Q: The target is the 23S rRNA (guanosine(2251)-2'-O)-methyltransferase RlmB from Eubacteriales, and the binder is a 74-residue minibinder.

Target sequence: MTTPSTKRTSQDQAEHTHKHDENTPLSQIEGRHPVAEALRAGRHINRVFVLESARTSRRKSPLAELAQQCRDQGAIVVYVGRATLDKMALSEGHQGIIAEMAAHGYRELDDVLHDAATRGETPFLLLIDHVQDPQNLGSILRIADGAGVTAVIIPKRRAVPLNAAVAKASAGAIEYVPVVRVTNLSQTILSLKDEGFWIFGTDASAETRYDEIDFAGKIALVIGSEGEGITRNIRNKCDVLLSIPLHGRINSLNAAVACGIVAFEAARKRRQIT

Starting binder sequence: RVSRDVLDRFEARIEDWLDRNPGKSPDEIDARLREMFRIFLGIHGLDFDIDAVFGRLSADSYRDVMAELRQRFL

The predicted pose of the binder on its target:
């Protein structure tokens, strides 16, 4: 459960600026105390907008310290001018900080892998490269749940975070599938290789078809954008490139569709092994 | 049967690991290389018993195994 100790804040400022669905946790929290309380309650932040003067101050300020706490949790810290904060605010009392809350908590990669090892399970990961459409990430979470994926790893940048749109599109899968956010997907791949993972990416020109291998052991499947596929840097770090044969005039698949095809084939092969 | 790209990527993975792990003992290198070869063979469904054909693997000898895989499976 990712809801705060209450389903919404009791701050009057939210009630005075915008109408919102009272059955939905607030996705934006404003002010130093509310942001600090959200962190204390274990809620995760996708992105926090902080007054630019807090970055340039030579003195330790409560605002700068709070921004650092958000960064330490894994949130993206964006420094902006007061006018930008004023335009974003749902209330008049943002106090130099506005947080975009995650719709669900993120897990740490090491914790997820340790939990799998403790259960005697061989991990099966999805790595997401450049998927920015919340419908696609939500569908990928549904696929991950159905295919028995251990975790989905997303980069902090050039990817949609766990927001309300993703949660809705996931049809509840967001509650069951661990999601890990990482700063650098390329470095994460190298670390996974050191731990015995084998990395599979899709490439329309690959000679190996997705259905020709057994997917045994610790594996990670890299899912890229539907138009551009995985980036060249990530492609070069894959151990095996896999093709999905296409016989029509359109030369790409929706990212979630491609994910489903390969993930369920991998799940099928892994059931035959175990 | 496997493509040249598959074998080249695997050899690069071995080279990268050796480059990043220069302080590993001969026993650690042998164990890791054997593990990597066994996993590679399993992924691609290749019938080859590395333990029966080759003795201790090293930073120098793994290329002999790669040559054998290329001869048999390319």
């Amino acid at each position: 459960m990712t809801t705060p100790s209450t389903k919404r804040t009791s701050q009057d400022q939210a009630e005075h600026t915008h109408k919102h669905d009272e059955n939905t946790p607030l996705s934006q929290i404003e002010g130093r105390h509310p942001v600090a309380e959200a962190l204390r309650a274990g809620r995760h932040i996708n992105r926090v907008f902080v007054l630019e003067s807090a970055r340039t101050s030579r003195r330790k300020s409560p605002l700068a310290e709070l921004a650092q706490q958000c960064r330490d949790q894994g949130a993206i810290v964006v420094y902006v001018g007061r006018a930008t904060l004023d335009k974003m605010a749902l209330s008049e009392g943002h106090q130099g900080i506005i947080a975009e809350m995650a719709a669900h908590g993120y897990r740490e990669l090491d914790d997820v892998l340790h939990d799998a090892a403790t259960r005697g399970e061989t991990p099966f990961l999805l790595l997401i490269d450049h998927v920015q459409d919340p419908q696609n990430l939500g569908s990928i979470l549904r696929i991950a749940d159905g295919a028995g994926v251990t975790a989905v790893i997303i980069p902090k940048r050039r990817a949609v975070p766990l927001n309300a749109a993703v949660a809705k599109a996931s049809a509840g899968a967001i509650e069951y599938v661990p999601v890990v956010r990482v700063t650098n997907l390329s470095q994460t791949i190298l670390s996974l290789k050191d731990e015995g993972f084998w990395i599979f990416g899709t490439d329309a020109s690959a000679e190996t078809r997705y259905d020709e291998i057994d997917f045994a052991g610790k594996i990670a499947l890299v899912i890229g954008s539907e138009g551009e596929g995985i980036t060249r840097n990530i492609r070069n770090k894959c151990d095996v490139l896999l093709s999905i044969p296409l016989h029509g005039r359109i030369n790409s698949l929706n990212a979630a569709v491609a994910c489903g095809i390969v993930a369920f084939e991998a799940a099928r092969k892994r059931r035959q092994i175990t | 049967r496997v493509s040249r790209d598959v074998l080249d990527r695997f050899e690069a993975r071995i080279e990268d690991w050796l480059d990043r792990n220069p302080g590993k003992s001969p026993d650690e290198i042998d164990a890791r290389l054997r593990e990597m070869f066994r996993i590679f063979l399993g992924i691609h469904g290749l019938d080859f018993d590395i333990d029966a054909v080759f003795g201790r693997l090293s930073a120098d000898s793994y290329r002999d195994v790669m040559a054998e895989l290329r001869q048999r499976f390319l």

A: All structures here are computed, and every outcome comes from comparing predicted interfaces, not from measurement.

Q: The first variant changes binder arginine 9 to methionine. From helix 1, Arg9 hydrogen-bonds to the backbone of target Arg235 and Cys238 and rests against Asp239 and Leu241. Is that a predicted gain, a loss or neutral for binding?

A: A large predicted loss, so the starting sequence remains the working design. The variant cannot be placed on the target with confidence, which leaves no new contacts to read. Methionine is long and flexible but lacks arginine's hydrogen-bond donors, and losing the bonds to the target backbone is the likely cause.

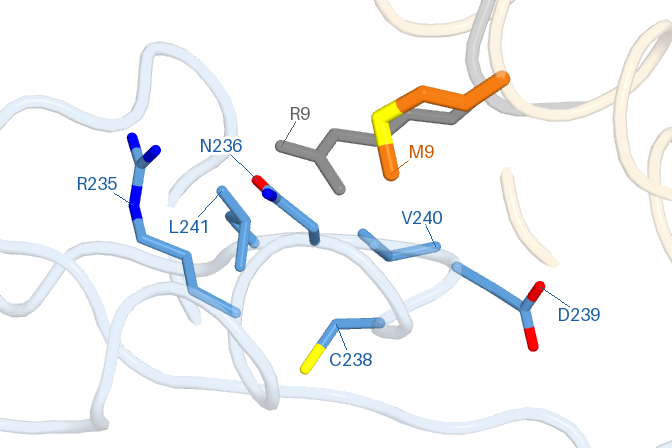
Binder arginine 9 to methionine, with the old side chain in gray, the new one in orange, and target residues including Arg235, Cys238, Asp239 and Leu241 in blue. Throughout, dashed lines are the polar contacts of just the one model drawn; some don't hold up in repeat predictions, and the text doesn't count them.

Q: In binder helix 2, Met36 only grazes target Trp198. Does changing methionine 36 to isoleucine give a poorer predicted binder than the working design?

A: No, it is predicted to be a better one, and Ile36 joins the working design. The new side chain sits against Trp198, probably because its compact, branched shape meets the indole ring better than flexible methionine does. Binder Arg13 and Arg32 lose their hydrogen bonds to the backbone of target Lys193 in this model, but the variant comes out ahead anyway.

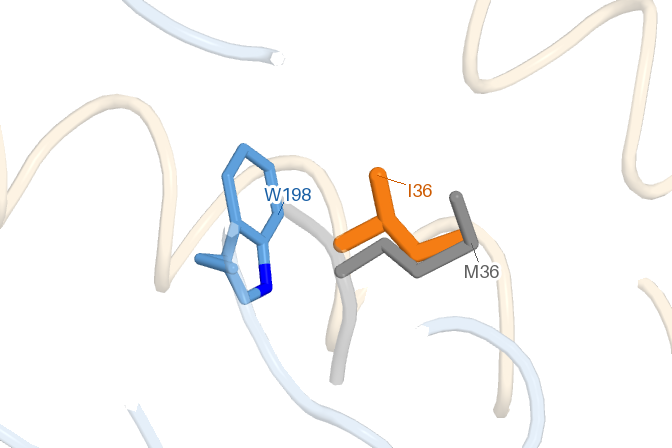
Binder methionine 36 to isoleucine, beside target Trp198.

Q: Binder Arg20, in helix 1, forms a salt bridge with target Asp194. With arginine 20 to threonine, is binding expected to be tighter or looser?

A: Looser, by the prediction, so Arg20 stays. Thr20 makes only faint contact with Asp194. A short, neutral side chain cannot pair with the carboxylate as arginine does, which plausibly accounts for the decline.

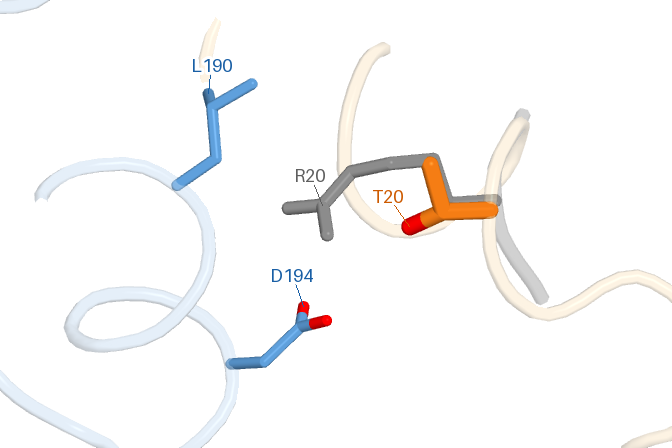
Binder arginine 20 to threonine, with target Leu190 and Asp194.

Q: Take binder arginine 9 to leucine. In the working design, Arg9 bonds to the backbone of target Arg235 and Cys238 and touches Leu241, but it also lies near the positive charge of Arg235. Is the variant predicted to be an improvement?

A: No, it is a large predicted step backward, and it is not kept. No reliable bound arrangement emerges. Leucine removes the like charge and could in principle suit Leu241, but its side chain cannot hydrogen-bond. Those bonds seem to be worth more than any repulsion costs.

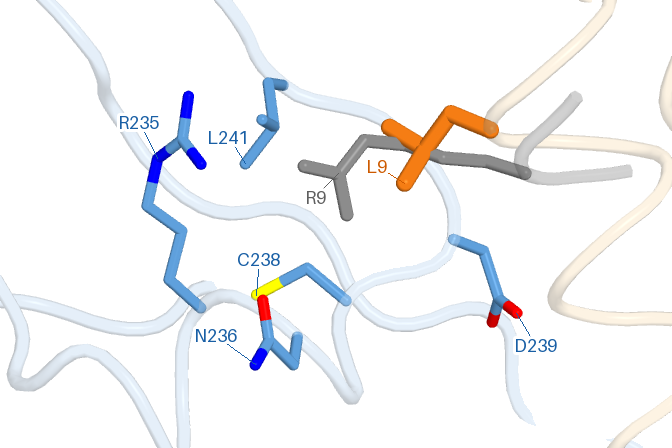
Binder arginine 9 to leucine, near target Arg235, Cys238, Asp239 and Leu241.

Q: Ser3, in a loop near the binder's N-terminus, lies against target Glu207. What does serine 3 to tyrosine do to affinity?

A: It reduces the predicted affinity, and Ser3 is retained. Tyr3 still touches Glu207, and binder Arg32 even regains its hydrogen bond to the backbone of target Lys193. The contacts do not explain this result.

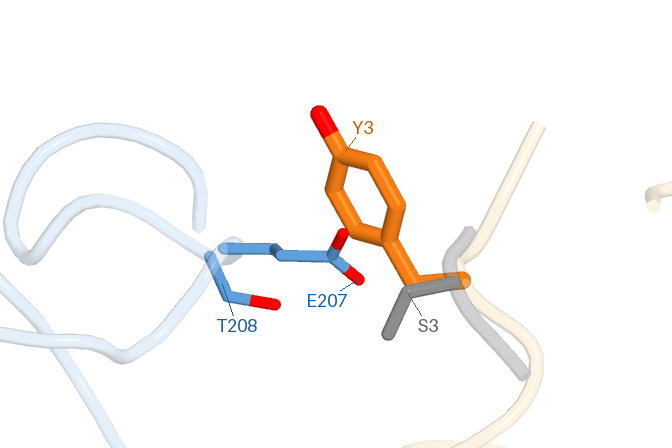
Binder serine 3 to tyrosine, with target Glu207 and Thr208.

Q: The next variant combines isoleucine 43 to methionine with histidine 44 to phenylalanine, both in binder helix 2. Ile43 contacts target Trp198, Phe200 and Ile213, and its backbone hydrogen-bonds to that of Asp214. His44 touches target Val240. Is the pair affinity-enhancing, affinity-reducing or neutral?

A: Affinity-enhancing in the prediction, and both replacements are carried forward. Met43 keeps the same partners, along with the backbone bond. Phe44 reaches target Ile213 as well as Val240, and binder Arg9 picks up contact with target Asp239. A flexible methionine and a nonpolar ring may cover this hydrophobic patch more fully, though neither replacement can be credited alone.

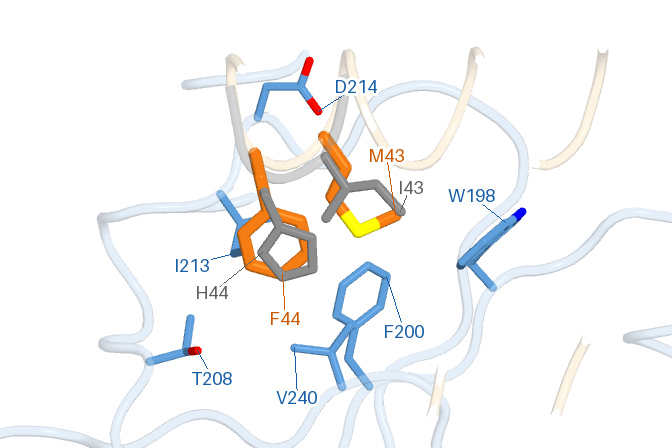
Binder isoleucine 43 to methionine and histidine 44 to phenylalanine, with target Trp198, Phe200, Ile213, Asp214 and Val240.

Q: In the working design, Arg13 of helix 1 hydrogen-bonds to the backbone of target Lys193 and Phe197, lies against Lys193, Trp198 and Asp239, and forms a salt bridge with Asp239. Is arginine 13 to glutamine a gain, a loss or neutral?

A: A large loss in predicted binding, so Arg13 stays. Gln13 still touches Trp198 but bonds to the backbone of target Gly196, and the binder shifts. Its Arg9 gives up the bonds to target Arg235 and Cys238 and settles against the like-charged Lys193. Binder Ser3 leaves target Glu207, while binder Val6 meets Trp198. This suggests that arginine's reach and charge help hold the whole binder in register.

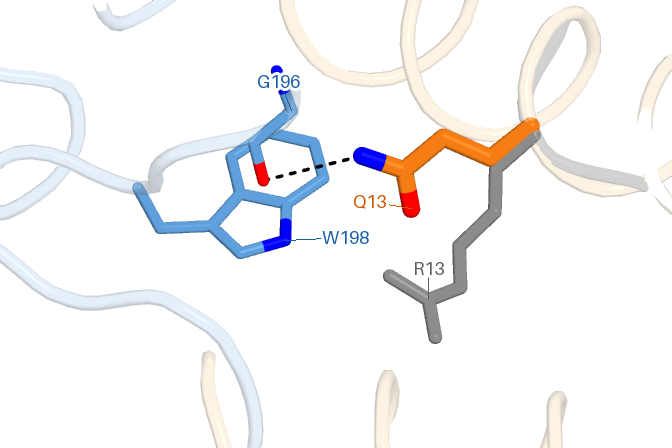
Binder arginine 13 to glutamine, with the old binder laid onto the new pose beside target Gly196 and Trp198.

Q: Suppose binder arginine 13 to lysine comes together with arginine 20 to tryptophan. Arg13 has the network just described, and Arg20 pairs with target Asp194. Is this variant a poorer binder than the working design?

A: Yes, it is predicted to be far poorer, and neither replacement is kept. Lys13 retains only the contact with target Trp198, Trp20 finds no steady partner, and binder Arg9 loses touch with target Asp239. Lysine is positive, yet here it does not reproduce arginine's salt bridge or backbone bonds. Both positions lose polar contacts, so either or both may be responsible.

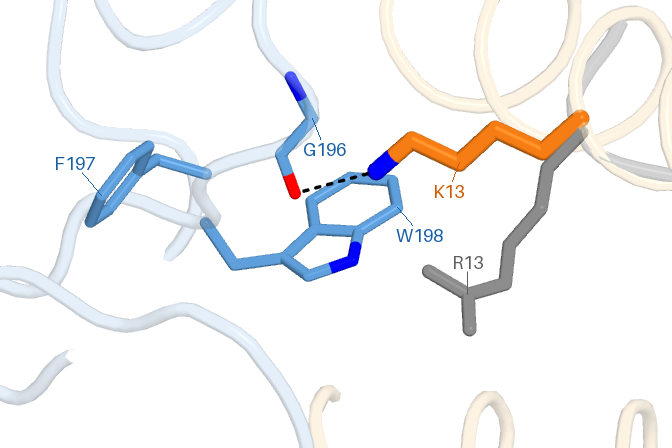
Binder arginine 13 to lysine, with the old binder laid onto the new pose beside target Gly196, Phe197 and Trp198.

Q: Another variant pairs binder arginine 9 to phenylalanine with glycine 42 to arginine. Arg9 bonds to the backbone of target Arg235 and Cys238 and touches Asp239 and Leu241, while Gly42, in helix 2, just brushes target Asp214. Does it bind more tightly or more loosely?

A: Far more loosely, as computed, and the working design is unchanged. The binder's placement is too uncertain to say whether Arg42 reaches Asp214. Losing the Arg9 hydrogen bonds would fit the earlier variants at that position, but this pair does not separate the two effects.

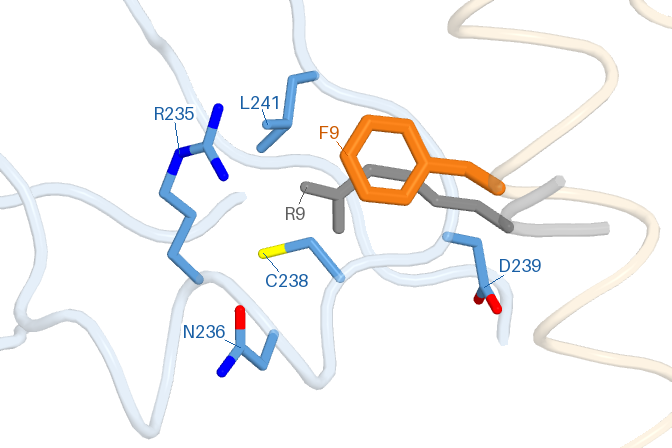
Binder arginine 9 to phenylalanine, near target Arg235, Cys238, Asp239 and Leu241.

Q: Ile39, in binder helix 2, rests on target Trp198. Is isoleucine 39 to leucine predicted to improve on the working design?

A: No, the prediction is a large step backward, so Ile39 remains. Leu39 still touches Trp198, but binder Ile36 no longer does. Leucine has the same size as isoleucine and branches one carbon farther out, which may disturb how neighboring side chains fit around the ring. Being hydrophobic is apparently not enough here.

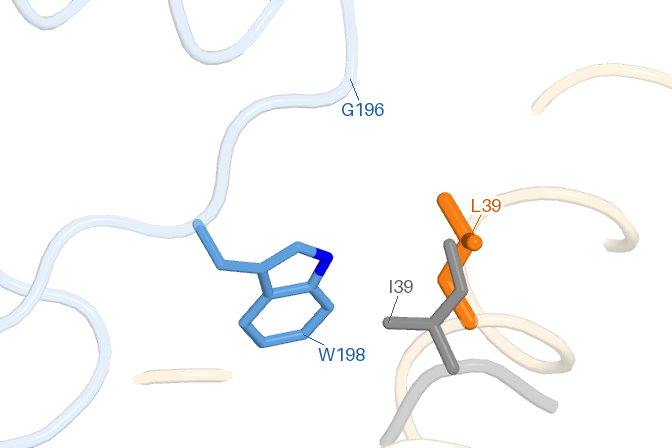
Binder isoleucine 39 to leucine, with target Gly196 and Trp198.

Q: Binder Arg13 lies along target Trp198 while pairing with Asp239 and bonding to the backbone of Lys193 and Phe197. What does arginine 13 to tyrosine do to affinity?

A: It sharply reduces the predicted affinity, and the variant is set aside. The model offers no dependable binding position. Tyrosine could lie against a tryptophan, but its rigid, neutral ring cannot form the salt bridge and probably cannot match the backbone bonds.

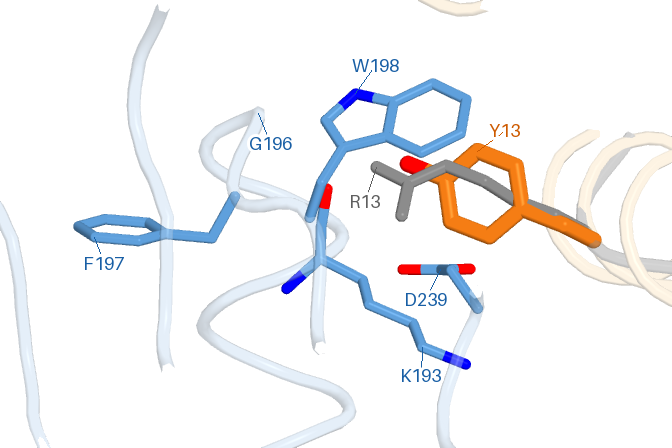
Binder arginine 13 to tyrosine, with the variant laid onto the earlier design's pose near target Lys193, Phe197, Trp198 and Asp239.

Q: Binder arginine 20 to lysine changes the residue that forms the salt bridge with target Asp194. Is it affinity-enhancing, affinity-reducing or neutral?

A: About neutral for predicted affinity, so the working design keeps Arg20. Lys20 preserves the salt bridge, while binder Asp16 now lies near the like-charged Asp194. Taken with the threonine variant, this suggests that position 20 needs a positive charge on a long side chain, which either residue supplies.

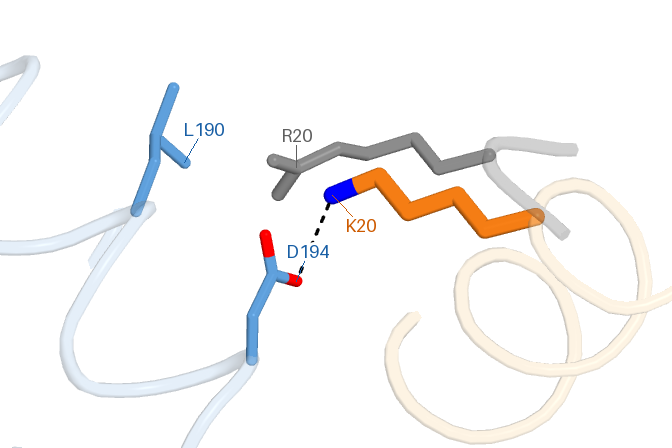
Binder arginine 20 to lysine, with target Leu190 and Asp194.

Q: Phe10, in binder helix 1, sits against target Trp198. Is phenylalanine 10 to leucine a gain, a loss or neutral for binding?

A: A predicted gain, and Leu10 enters the working design. It touches Trp198 just as phenylalanine does, so the contacts alone do not explain the difference. The smaller side chain may fit more easily among the other binder residues around that ring.

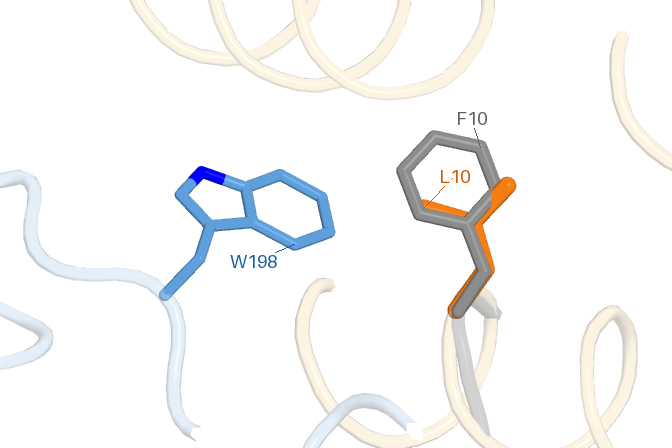
Binder phenylalanine 10 to leucine, beside target Trp198.

Q: Consider binder arginine 9 to phenylalanine on its own. Arg9 still bonds to the backbone of target Arg235 and Cys238, lies near the charge of Arg235, and touches Asp239 and Leu241. Is the variant a poorer binder?

A: Yes, far poorer in the prediction, and Arg9 stays. Phe9 keeps the contacts with Asp239 and Leu241 but loses the hydrogen bonds. This replacement is therefore damaging without any change at position 42. As with methionine and leucine, nonpolar bulk seems unable to stand in for bonds to the target backbone.

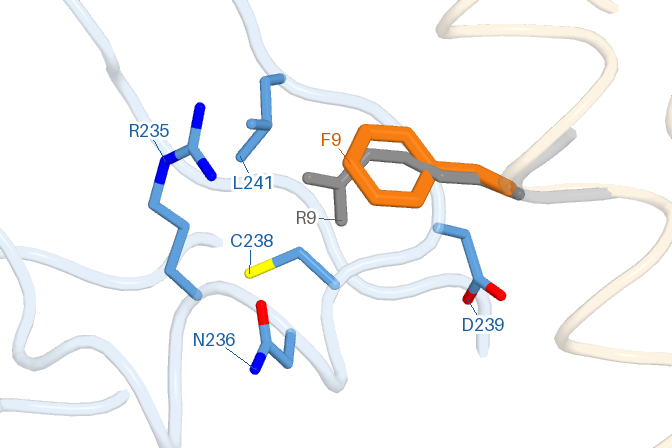
Binder arginine 9 to phenylalanine, with target Arg235, Cys238, Asp239 and Leu241.

Q: Binder Ser3 touches the negatively charged Glu207 of the target. With serine 3 to arginine, is binding tighter or looser?

A: It is predicted to be looser, so Ser3 is kept. Arg3 maintains the contact and adds a salt bridge with Glu207, which leaves the decline unexplained by the contacts. Since tyrosine also fares worse, this loop may simply accommodate a small residue more easily.

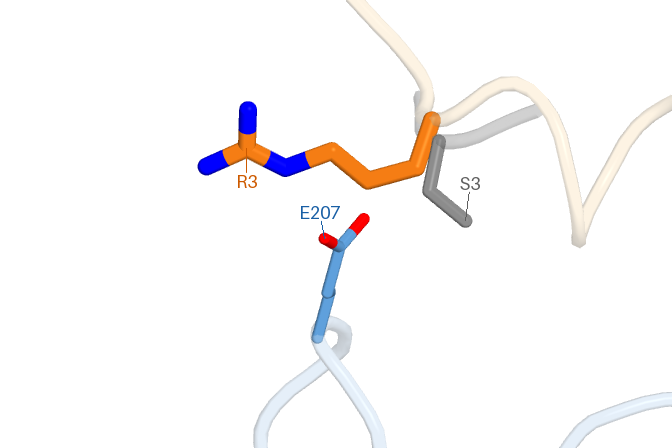
Binder serine 3 to arginine, beside target Glu207.

Q: Which design ranks highest overall?

A: The one carrying phenylalanine 10 to leucine, methionine 36 to isoleucine, isoleucine 43 to methionine and histidine 44 to phenylalanine. It is predicted to bind far better than the starting design, and its interface is modelled with confidence.

Its sequence is: RVSRDVLDRLEARIEDWLDRNPGKSPDEIDARLREIFRIFLGMFGLDFDIDAVFGRLSADSYRDVMAELRQRFL

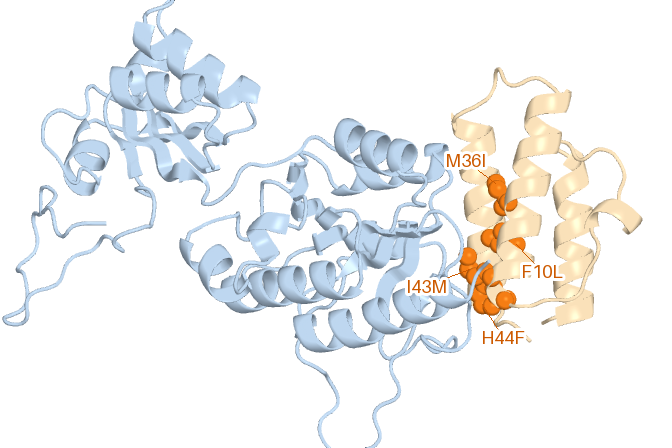
The whole final complex, with the target in pale blue, the binder in pale orange, and the side chains that differ from the start as orange spheres.

Q: What does this target want from a binder?

A: The predictions favor a closely fitted hydrophobic cluster around target Trp198, formed by binder Leu10, Ile36, Ile39, Phe40 and Met43. Shape matters within it: leucine is preferred to phenylalanine at 10, isoleucine to methionine at 36, and isoleucine strongly to leucine at 39. Met43 and Phe44, favored as a pair, extend the cluster over target Phe200, Ile213 and Val240.

They also favor arginine at binder positions 9 and 13. Arg9 bonds to the target backbone at Arg235 and Cys238, while Arg13 does so at Lys193 and Phe197 and pairs with Asp239. Binder position 20 suits arginine or lysine opposite target Asp194, and position 3 suits the small serine beside target Glu207.

The predictions argue against nonpolar side chains at 9, glutamine or tyrosine at 13, a short neutral residue at 20, and bulky residues at 3, even one that adds a salt bridge.